# Reshaping a minibinder for a nuclear transport factor 2 family protein

The target was a bacterial nuclear transport factor 2 family protein.

Target sequence: MEISTDPGREVFEAIDLPQNGAIGDEPAAIAQALYGTQEFIEGNYTEESLFVGMDPTQAVLLFTRLGLADDSVRGIRYRLEFVPYEGEQWELVWAGQQFMCWPGRGHENWETELCY

Starting binder sequence: QEIVKVEVELPDGRKFEKEIDVNMMYAYDDGNRYEYVLVKDGYVMYIFVYRDGDKWKVEIVVEPLKLKQ

Structure prediction before any mutation:
Amino acid sequence: MEISTDPGREVFEAIDLPQNGAIGDEPAAIAQALYGTQEFIEGNYTEESLFVGMDPTQAVLLFTRLGLADDSVRGIRYRLEFVPYEGEQWELVWAGQQFMCWPGRGHENWETELCY
Amino acid sequence: QEIVKVEVELPDGRKFEKEIDVNMMYAYDDGNRYEYVLVKDGYVMYIFVYRDGDKWKVEIVVEPLKLKQ
């Protein structure tokens, strides 16, 4: 059982794919451009990309944002699935999300339930 | 569980330490190579972790975060 820490699609809430920016050279770069910060943020905010699956036909990436300035949501974790696209590129074909809440605002593990 | 501690120096001279659990990463090259990408403080850090004999080696490339225009 060498494989995967991949949680699978079933523990994420599926979300709509964007109309633009879903194709690019690297899955982590696509994820950052689509779901990452739109401005420079210093301090406790981070973004992390972790591959949980990769072969010639698919790449599966967990993209995690932690330290959000939101009152209730501490982090958002995305499961992003990519397939090859012409010219050694990747195309995003499935996306889902989970939340982690600040203490006292809901669940403090990764779940699909909204924070309050 | 196997933790690799990495010290990253940013181009502006700031330093921080990152602990990487290699058992949580997908392995390339028959389990000998791992890739981790971290964005912090306006930088993108590509962290490559290799198994070399009985030791871990780390290579880091740091670039400015480029925001889509």

All structures and outcomes here were computed rather than measured, with each effect judged by comparing predicted interfaces.

## The binder's contact strands and neighboring loops

Round 1 made three replacements in the binder: Tyr28 to Ile, Tyr36 to Asn and Val39 to Lys. Tyr28, on the third strand, had rested against the target's Met54. On the fourth, Tyr36 had hydrogen-bonded to target Glu48, while Val39 paired backbones with target Glu47. The variant scored far below the starting design, which remained the incumbent, or best design so far. It had no reliable predicted placement, though removing two aromatic rings plausibly cost it contact surface.

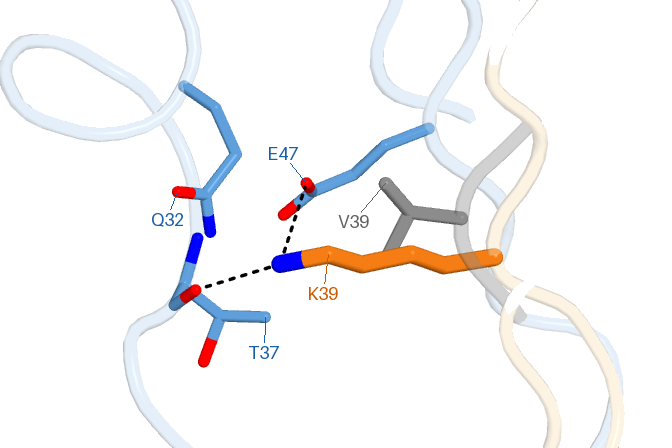
Val39 to Lys, with the old side chain in gray, the new in orange, and target Gln32, Thr37 and Glu47 in blue. These views use one predicted model apiece and draw its polar contacts as dashes; some don't hold up in repeat predictions, and the text doesn't count them.

Round 2 changed the binder's Tyr26 to Leu, Tyr36 to Phe and Lys40 to Met. Tyr26 had lain along the target from Phe51 to Met54, while Tyr36 and Lys40 hydrogen-bonded to target Glu48 and the Gly43 backbone, respectively. This combination scored far below the incumbent, and its position was uncertain. All three side chains lost a polar group, but the effects could not be separated.

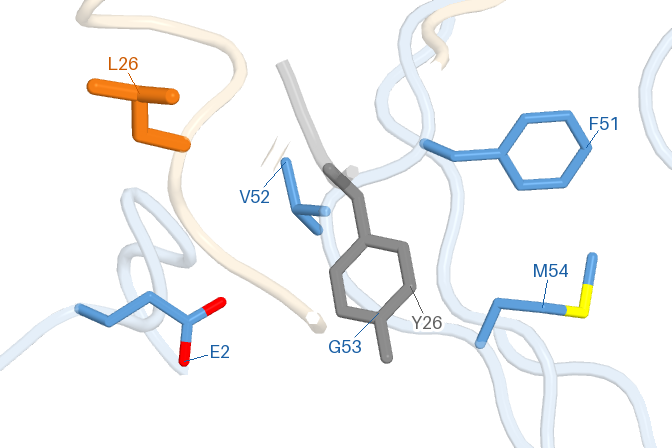
Tyr26 to Leu, overlaid on the earlier pose beside target Phe51 through Met54.

Round 3 altered the binder's loops: Met24 to Glu, Asp41 to Asn and Leu67 to Asp. On the target, Met24 had grazed Thr5 and Leu50, Asp41 had hydrogen-bonded to the Gly43 backbone, and Leu67 had covered the loop from Thr37 to Phe40. The result scored far below the incumbent and gave no dependable structure. A carboxylate at position 67 may have been unwelcome beside the target's acidic Glu39.

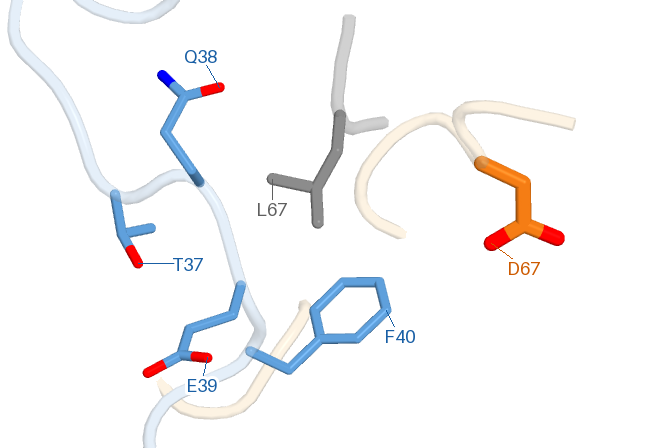
Leu67 to Asp, overlaid on the earlier pose beside target Thr37 through Phe40.

Round 4 combined Met24 to Gln, Leu38 to Val, Leu65 to Ile and Leu67 to Phe. Binder Met24 and Leu67 had the contacts just described, Leu38 had touched target Thr46 and Glu48, and Leu65 had met target Gln32 and Phe40. The design scored below the incumbent. With its placement unresolved, the contacts offered no explanation.

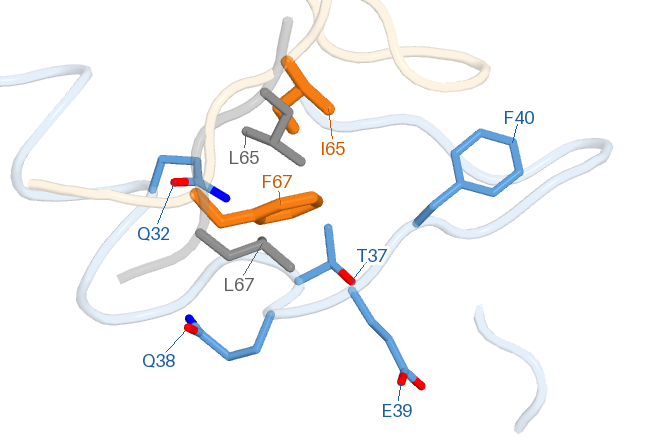
Leu67 to Phe and Leu65 to Ile, near target Gln32 and Thr37 through Phe40.

Round 5 brought Met24 to Trp, Tyr26 to Arg and Val39 to Met. The first two binder residues had sat along the target's Leu50 to Met54 stretch, and Val39 against its Glu47. Scoring far below the incumbent, the variant could not be positioned with confidence. One possible cause was the charge of arginine where a ring had covered a largely nonpolar surface.

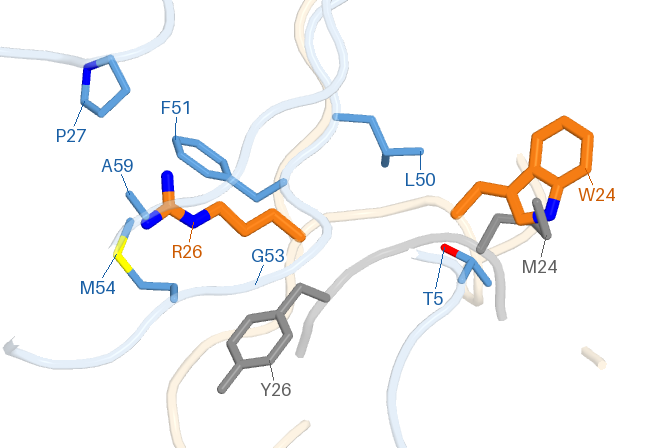
Tyr26 to Arg and Met24 to Trp, overlaid on the earlier pose near target Leu50, Phe51 and Met54.

Round 6 made a single replacement, Lys40 to Arg. The binder's lysine had leaned on target Thr46 and hydrogen-bonded to the backbone of target Gly43. Arginine scored below the incumbent, without a trustworthy pose. Since the positive charge was preserved, the broader guanidinium group may simply have fitted this site less well.

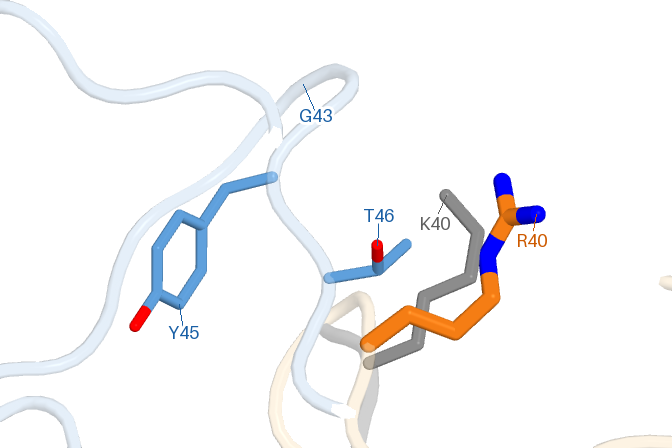
Lys40 to Arg, with target Gly43, Tyr45 and Thr46.

Round 7 introduced Met24 to Val, Leu38 to Met and Leu67 to Phe. On the target, Met24 had only brushed Thr5 and Leu50, Leu38 had spanned Thr46 and Glu48, and Leu67 had lain over Thr37 to Phe40. This design scored above the incumbent, and all three replacements were carried forward.

Binder Val24 now made a backbone hydrogen bond to target Thr5, Met38 retained target Thr46, and Phe67 covered the same loop as the leucine. Elsewhere, binder Leu65 lost its packing against target Phe40. The new hydrogen bond may have helped, but no replacement was tested alone.

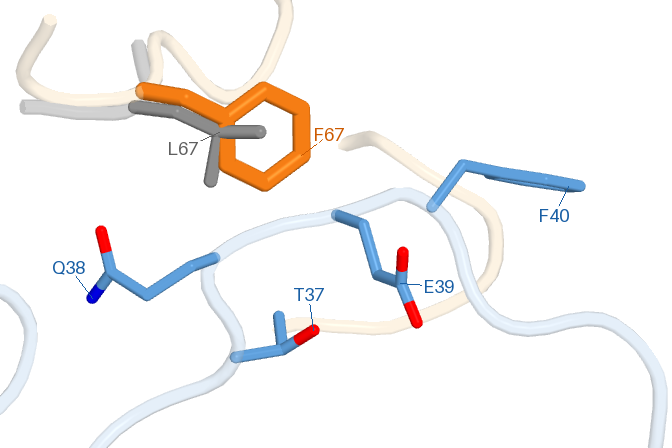
Leu67 to Phe, against target Thr37, Gln38, Glu39 and Phe40.

Round 8 changed Val24 to Pro, Lys40 to Val and Phe67 to Leu. These binder positions had contacted the target's Thr5, Thr46 and Thr37 to Phe40 loop, respectively. The variant scored far below the new incumbent, and its geometry was unclear. Leucine had already been accommodated at 67, so suspicion fell more on proline, which restricts the backbone and lacks an amide hydrogen, or on the short, branched valine.

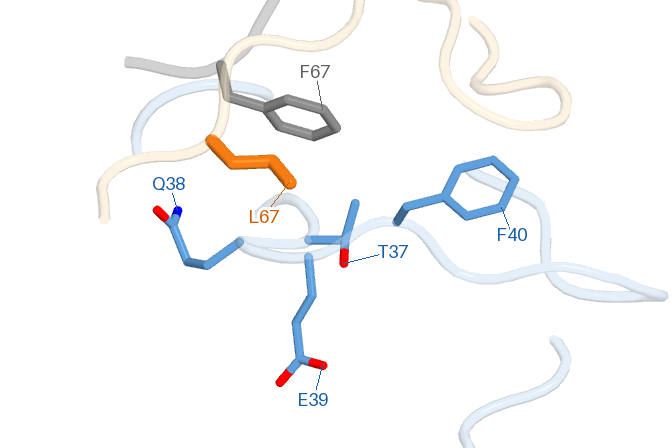
Phe67 to Leu, beside the target loop from Thr37 to Phe40.

Round 9 tried Met38 to Tyr, Val39 to Thr, Leu65 to Asn and Phe67 to Gln. The binder's two strand residues had packed against target Thr46 and Glu47, and its two loop residues against target Gln32 and Thr37 to Phe40. Together the replacements scored far below the incumbent. No reliable arrangement emerged, but making four nonpolar side chains more polar could have undermined packing in both regions.

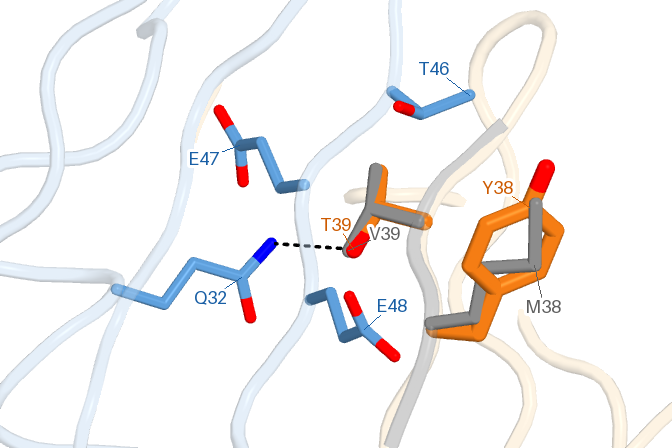
Val39 to Thr and Met38 to Tyr, with target Gln32, Thr46, Glu47 and Glu48.

Round 10 involved Gly42 to Ala, Phe67 to His and Lys68 to Gln. Binder Gly42 and Lys68 had made glancing contact with target Phe40 and Gln38, respectively, on the loop that Phe67 covered. The design scored far below the incumbent and lacked a convincing placement. Histidine may have been too polar for this spot, or the binder loop may have needed glycine's flexibility.

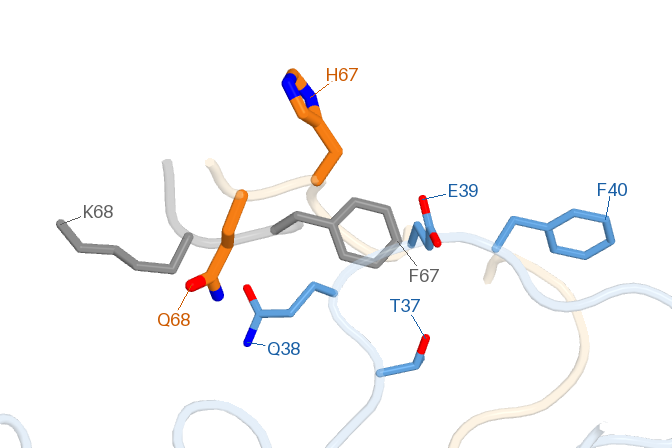
Phe67 to His and Lys68 to Gln, alongside target Thr37 through Phe40.

## The patch around target Phe51 and Met54

Round 11 removed one hydroxyl from the binder through Tyr26 to Phe. The tyrosine had packed along target Phe51 to Met54, pairing backbones with Phe51 and hydrogen-bonding to the Met54 backbone. Phenylalanine scored above the incumbent and was kept.

The binder shifted, and the ring settled among target Pro27, Phe51, Met54 and Trp90. Binder Val24 took over the backbone pairing with target Phe51 and displaced binder Met25 as a packing partner of target Leu50. The shift also brought binder Glu35 close to the like-charged target Glu26. A better seat for the ring in this hydrophobic cluster probably outweighed that repulsion.

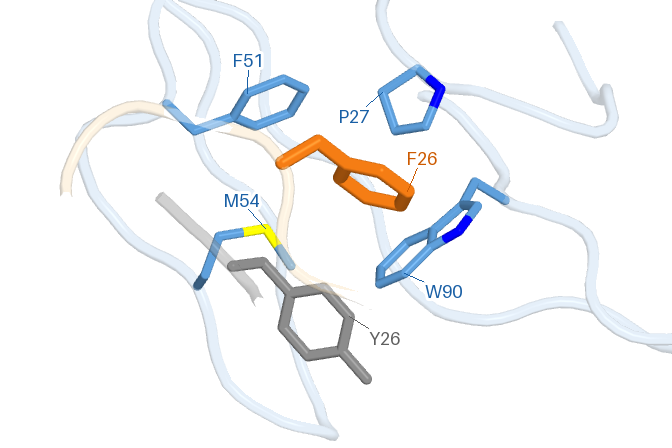
Tyr26 to Phe, with the old binder overlaid on the new pose, among target Pro27, Phe51, Met54 and Trp90.

Round 12 combined Arg14 to Lys, Val24 to Ala, Ala27 to His and Glu35 to Ala. In the binder, Arg14 had no consistent target partner, Val24 had engaged target Leu50 and Phe51, Ala27 had skimmed target Met54, and Glu35 had faced target Glu26. The set scored far below the incumbent, leaving the pose in doubt. Any relief from removing the acid may have been overwhelmed by lost packing at 24 or crowding at 27.

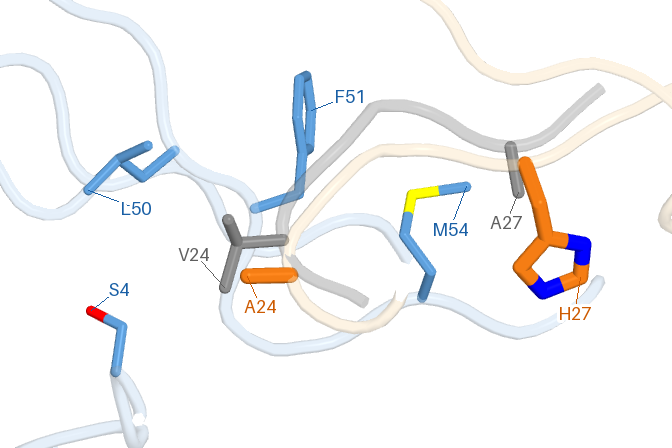
Val24 to Ala and Ala27 to His, overlaid on the earlier pose near target Leu50, Phe51 and Met54.

Round 13 made the replacements Val24 to Met, Phe26 to Tyr, Ala27 to Pro and Phe67 to Leu. On the target, Val24 had contacted Leu50 and Phe51, Phe26 had occupied the hydrophobic cluster, Ala27 had just reached Met54, and Phe67 had covered Thr37 to Phe40. The variant scored above the incumbent and took its place.

Binder Met24 packed against target Leu50 and Phe51 while keeping the backbone pairing. Tyr26 stayed in the cluster and hydrogen-bonded to target Trp90, Pro27 pressed against target Met54, and Leu67 held the same loop. The unchanged binder Tyr28 also gained a hydrogen bond to target Glu26. Three replacements restored starting residues, yet Met24 and Tyr26 now had different contacts than at the outset. Proline may have stabilized this arrangement, although its contribution was not isolated.

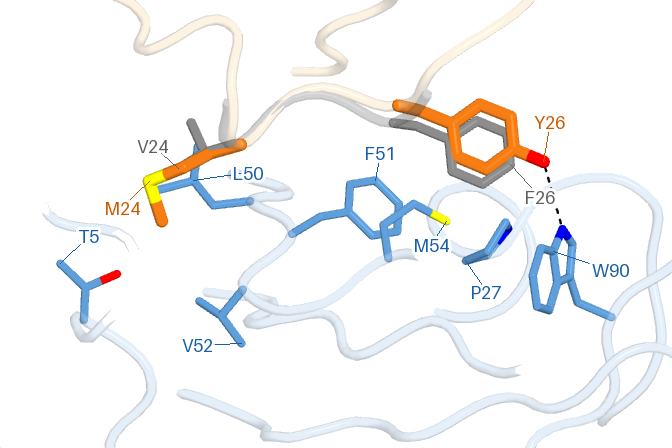
Phe26 to Tyr and Val24 to Met, with target Pro27, Leu50, Phe51, Met54 and Trp90.

Round 14 changed the binder's Tyr26 to Arg, Pro27 to Ala, Tyr36 to Phe and Met38 to Ile. The first pair had engaged the cluster around target Met54. Tyr36 had hydrogen-bonded to target Glu48 and touched target Leu50, while Met38 rested on target Thr46. This version scored far below the incumbent, with no clear docking geometry. Arginine again seemed a poor match for the cluster, though losing the Tyr36 hydroxyl could also have mattered.

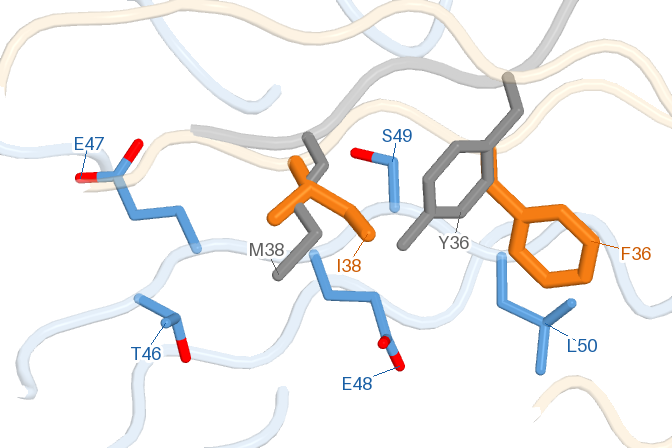
Tyr36 to Phe and Met38 to Ile, along target Thr46 through Leu50.

## The flanking loops and the site beside target Trp90

Round 15 shortened the binder's Leu65 to Ala. The leucine had made only faint contact with target Gln32, Thr37 and Phe40. Alanine scored below the incumbent and had no persistent contact with the target. Those light touches may have added up, or leucine may have supported the loop carrying binder Leu67.

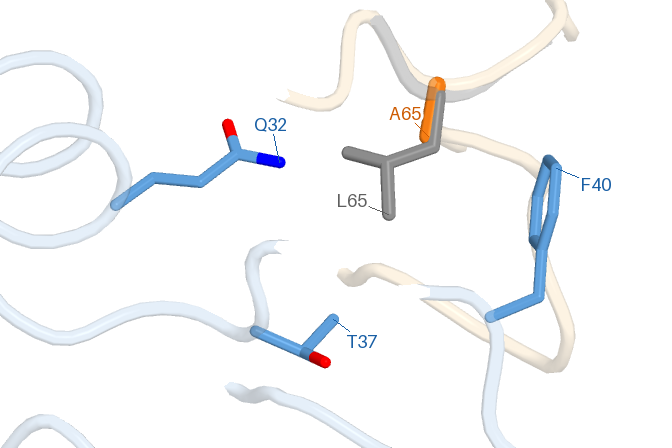
Leu65 to Ala, near target Gln32, Thr37 and Phe40.

Round 16 brought Met25 to Trp, Tyr26 to Lys and Glu35 to Leu. Binder Met25 had grazed target Phe51, Tyr26 had filled the site beside target Trp90, and Glu35 had remained near target Glu26. The combination scored far below the incumbent and could not be placed reliably. Trading the ring for a charged chain was a likely cost, with the bulky tryptophan another candidate.

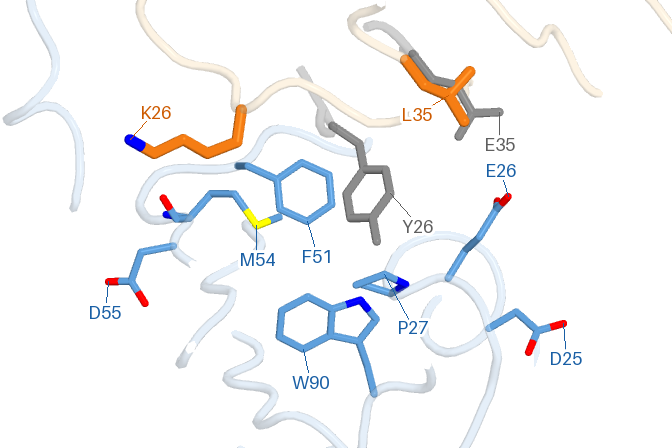
Tyr26 to Lys and Glu35 to Leu, overlaid on the earlier pose near target Glu26, Pro27, Phe51, Met54 and Trp90.

Round 17 changed only the binder's Tyr26 to Val. Its ring had touched target Pro27, Phe51 and Met54, with a hydrogen bond to target Trp90. Valine scored far below the incumbent. Although the resulting pose was uncertain, this lone replacement suggested that hydrophobicity was not enough: the site probably needed the reach and flat face of an aromatic ring.

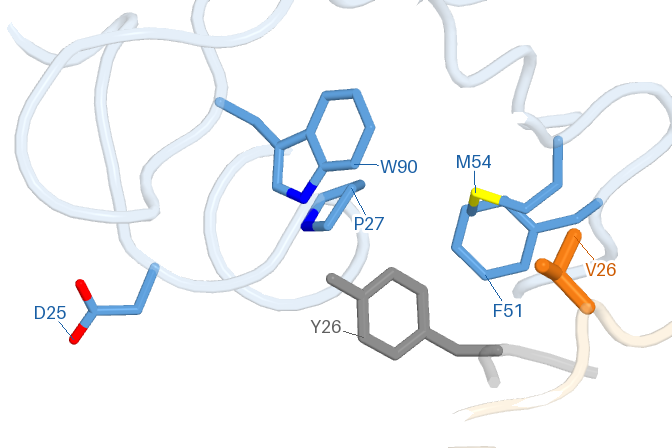
Tyr26 to Val, overlaid on the earlier pose among target Pro27, Phe51, Met54 and Trp90.

Round 18 converted the binder's Asp41 to Asn. The aspartate had hydrogen-bonded to the backbone of target Gly43, Asn44 and Tyr45, and also paired its own backbone with that of Tyr45. Asparagine scored about level with the incumbent, so aspartate stayed. The new residue only brushed target Gly43 and Tyr45, and the contacts did not explain why losing those bonds cost so little.

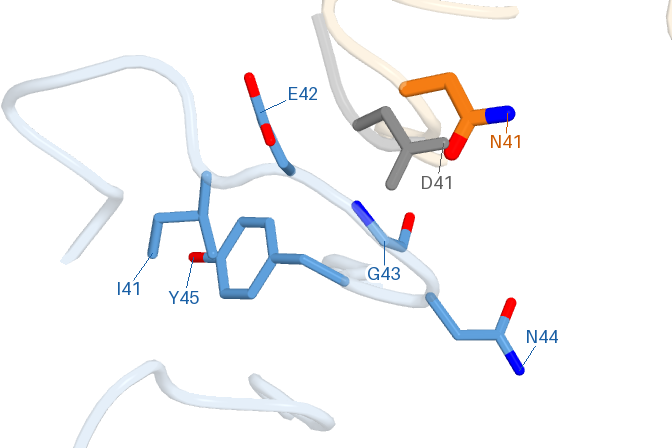
Asp41 to Asn, beside target Ile41 through Tyr45.

## The interface as a whole

The best design came from round 13 and scored far above the start, with a confidently predicted interface. After the reversions, its only net replacements were Ala27 to Pro and Leu38 to Met.

Final binder sequence: QEIVKVEVELPDGRKFEKEIDVNMMYPYDDGNRYEYVMVKDGYVMYIFVYRDGDKWKVEIVVEPLKLKQ

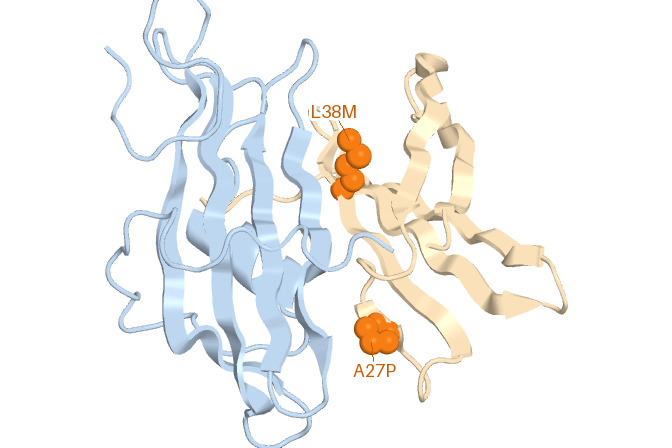
The final complex, with the target in pale blue, the binder in pale orange and side chains that differ from the start as orange spheres.

The predictions favored a binder that paired its backbone with the target's strand, joining binder Val39, Val37 and Met24 to target Glu47, Ser49 and Phe51, respectively. Around that pairing, binder Lys18 and Tyr36 offered target Glu48 a salt bridge and a hydrogen bond, while Met38 packed against target Thr46.

The clearest predicted preference was for tyrosine or phenylalanine at binder position 26, facing target Pro27, Phe51, Met54 and Trp90. In the best model, the binder's nonpolar Met24 and Pro27 flanked that ring, and Tyr28 bonded to target Glu26. At the other end, leucine or phenylalanine at binder position 67 suited the target's Thr37 to Phe40 loop. Single replacements in the binder favored leucine over alanine at 65 and lysine over arginine at 40, while 41 accepted aspartate or asparagine.

Above all, the predictions argued against giving up the ring at 26. They also disfavored polar residues at 67 and replacements of Tyr36 or Val39, although those warnings came only from variants with several changes at once.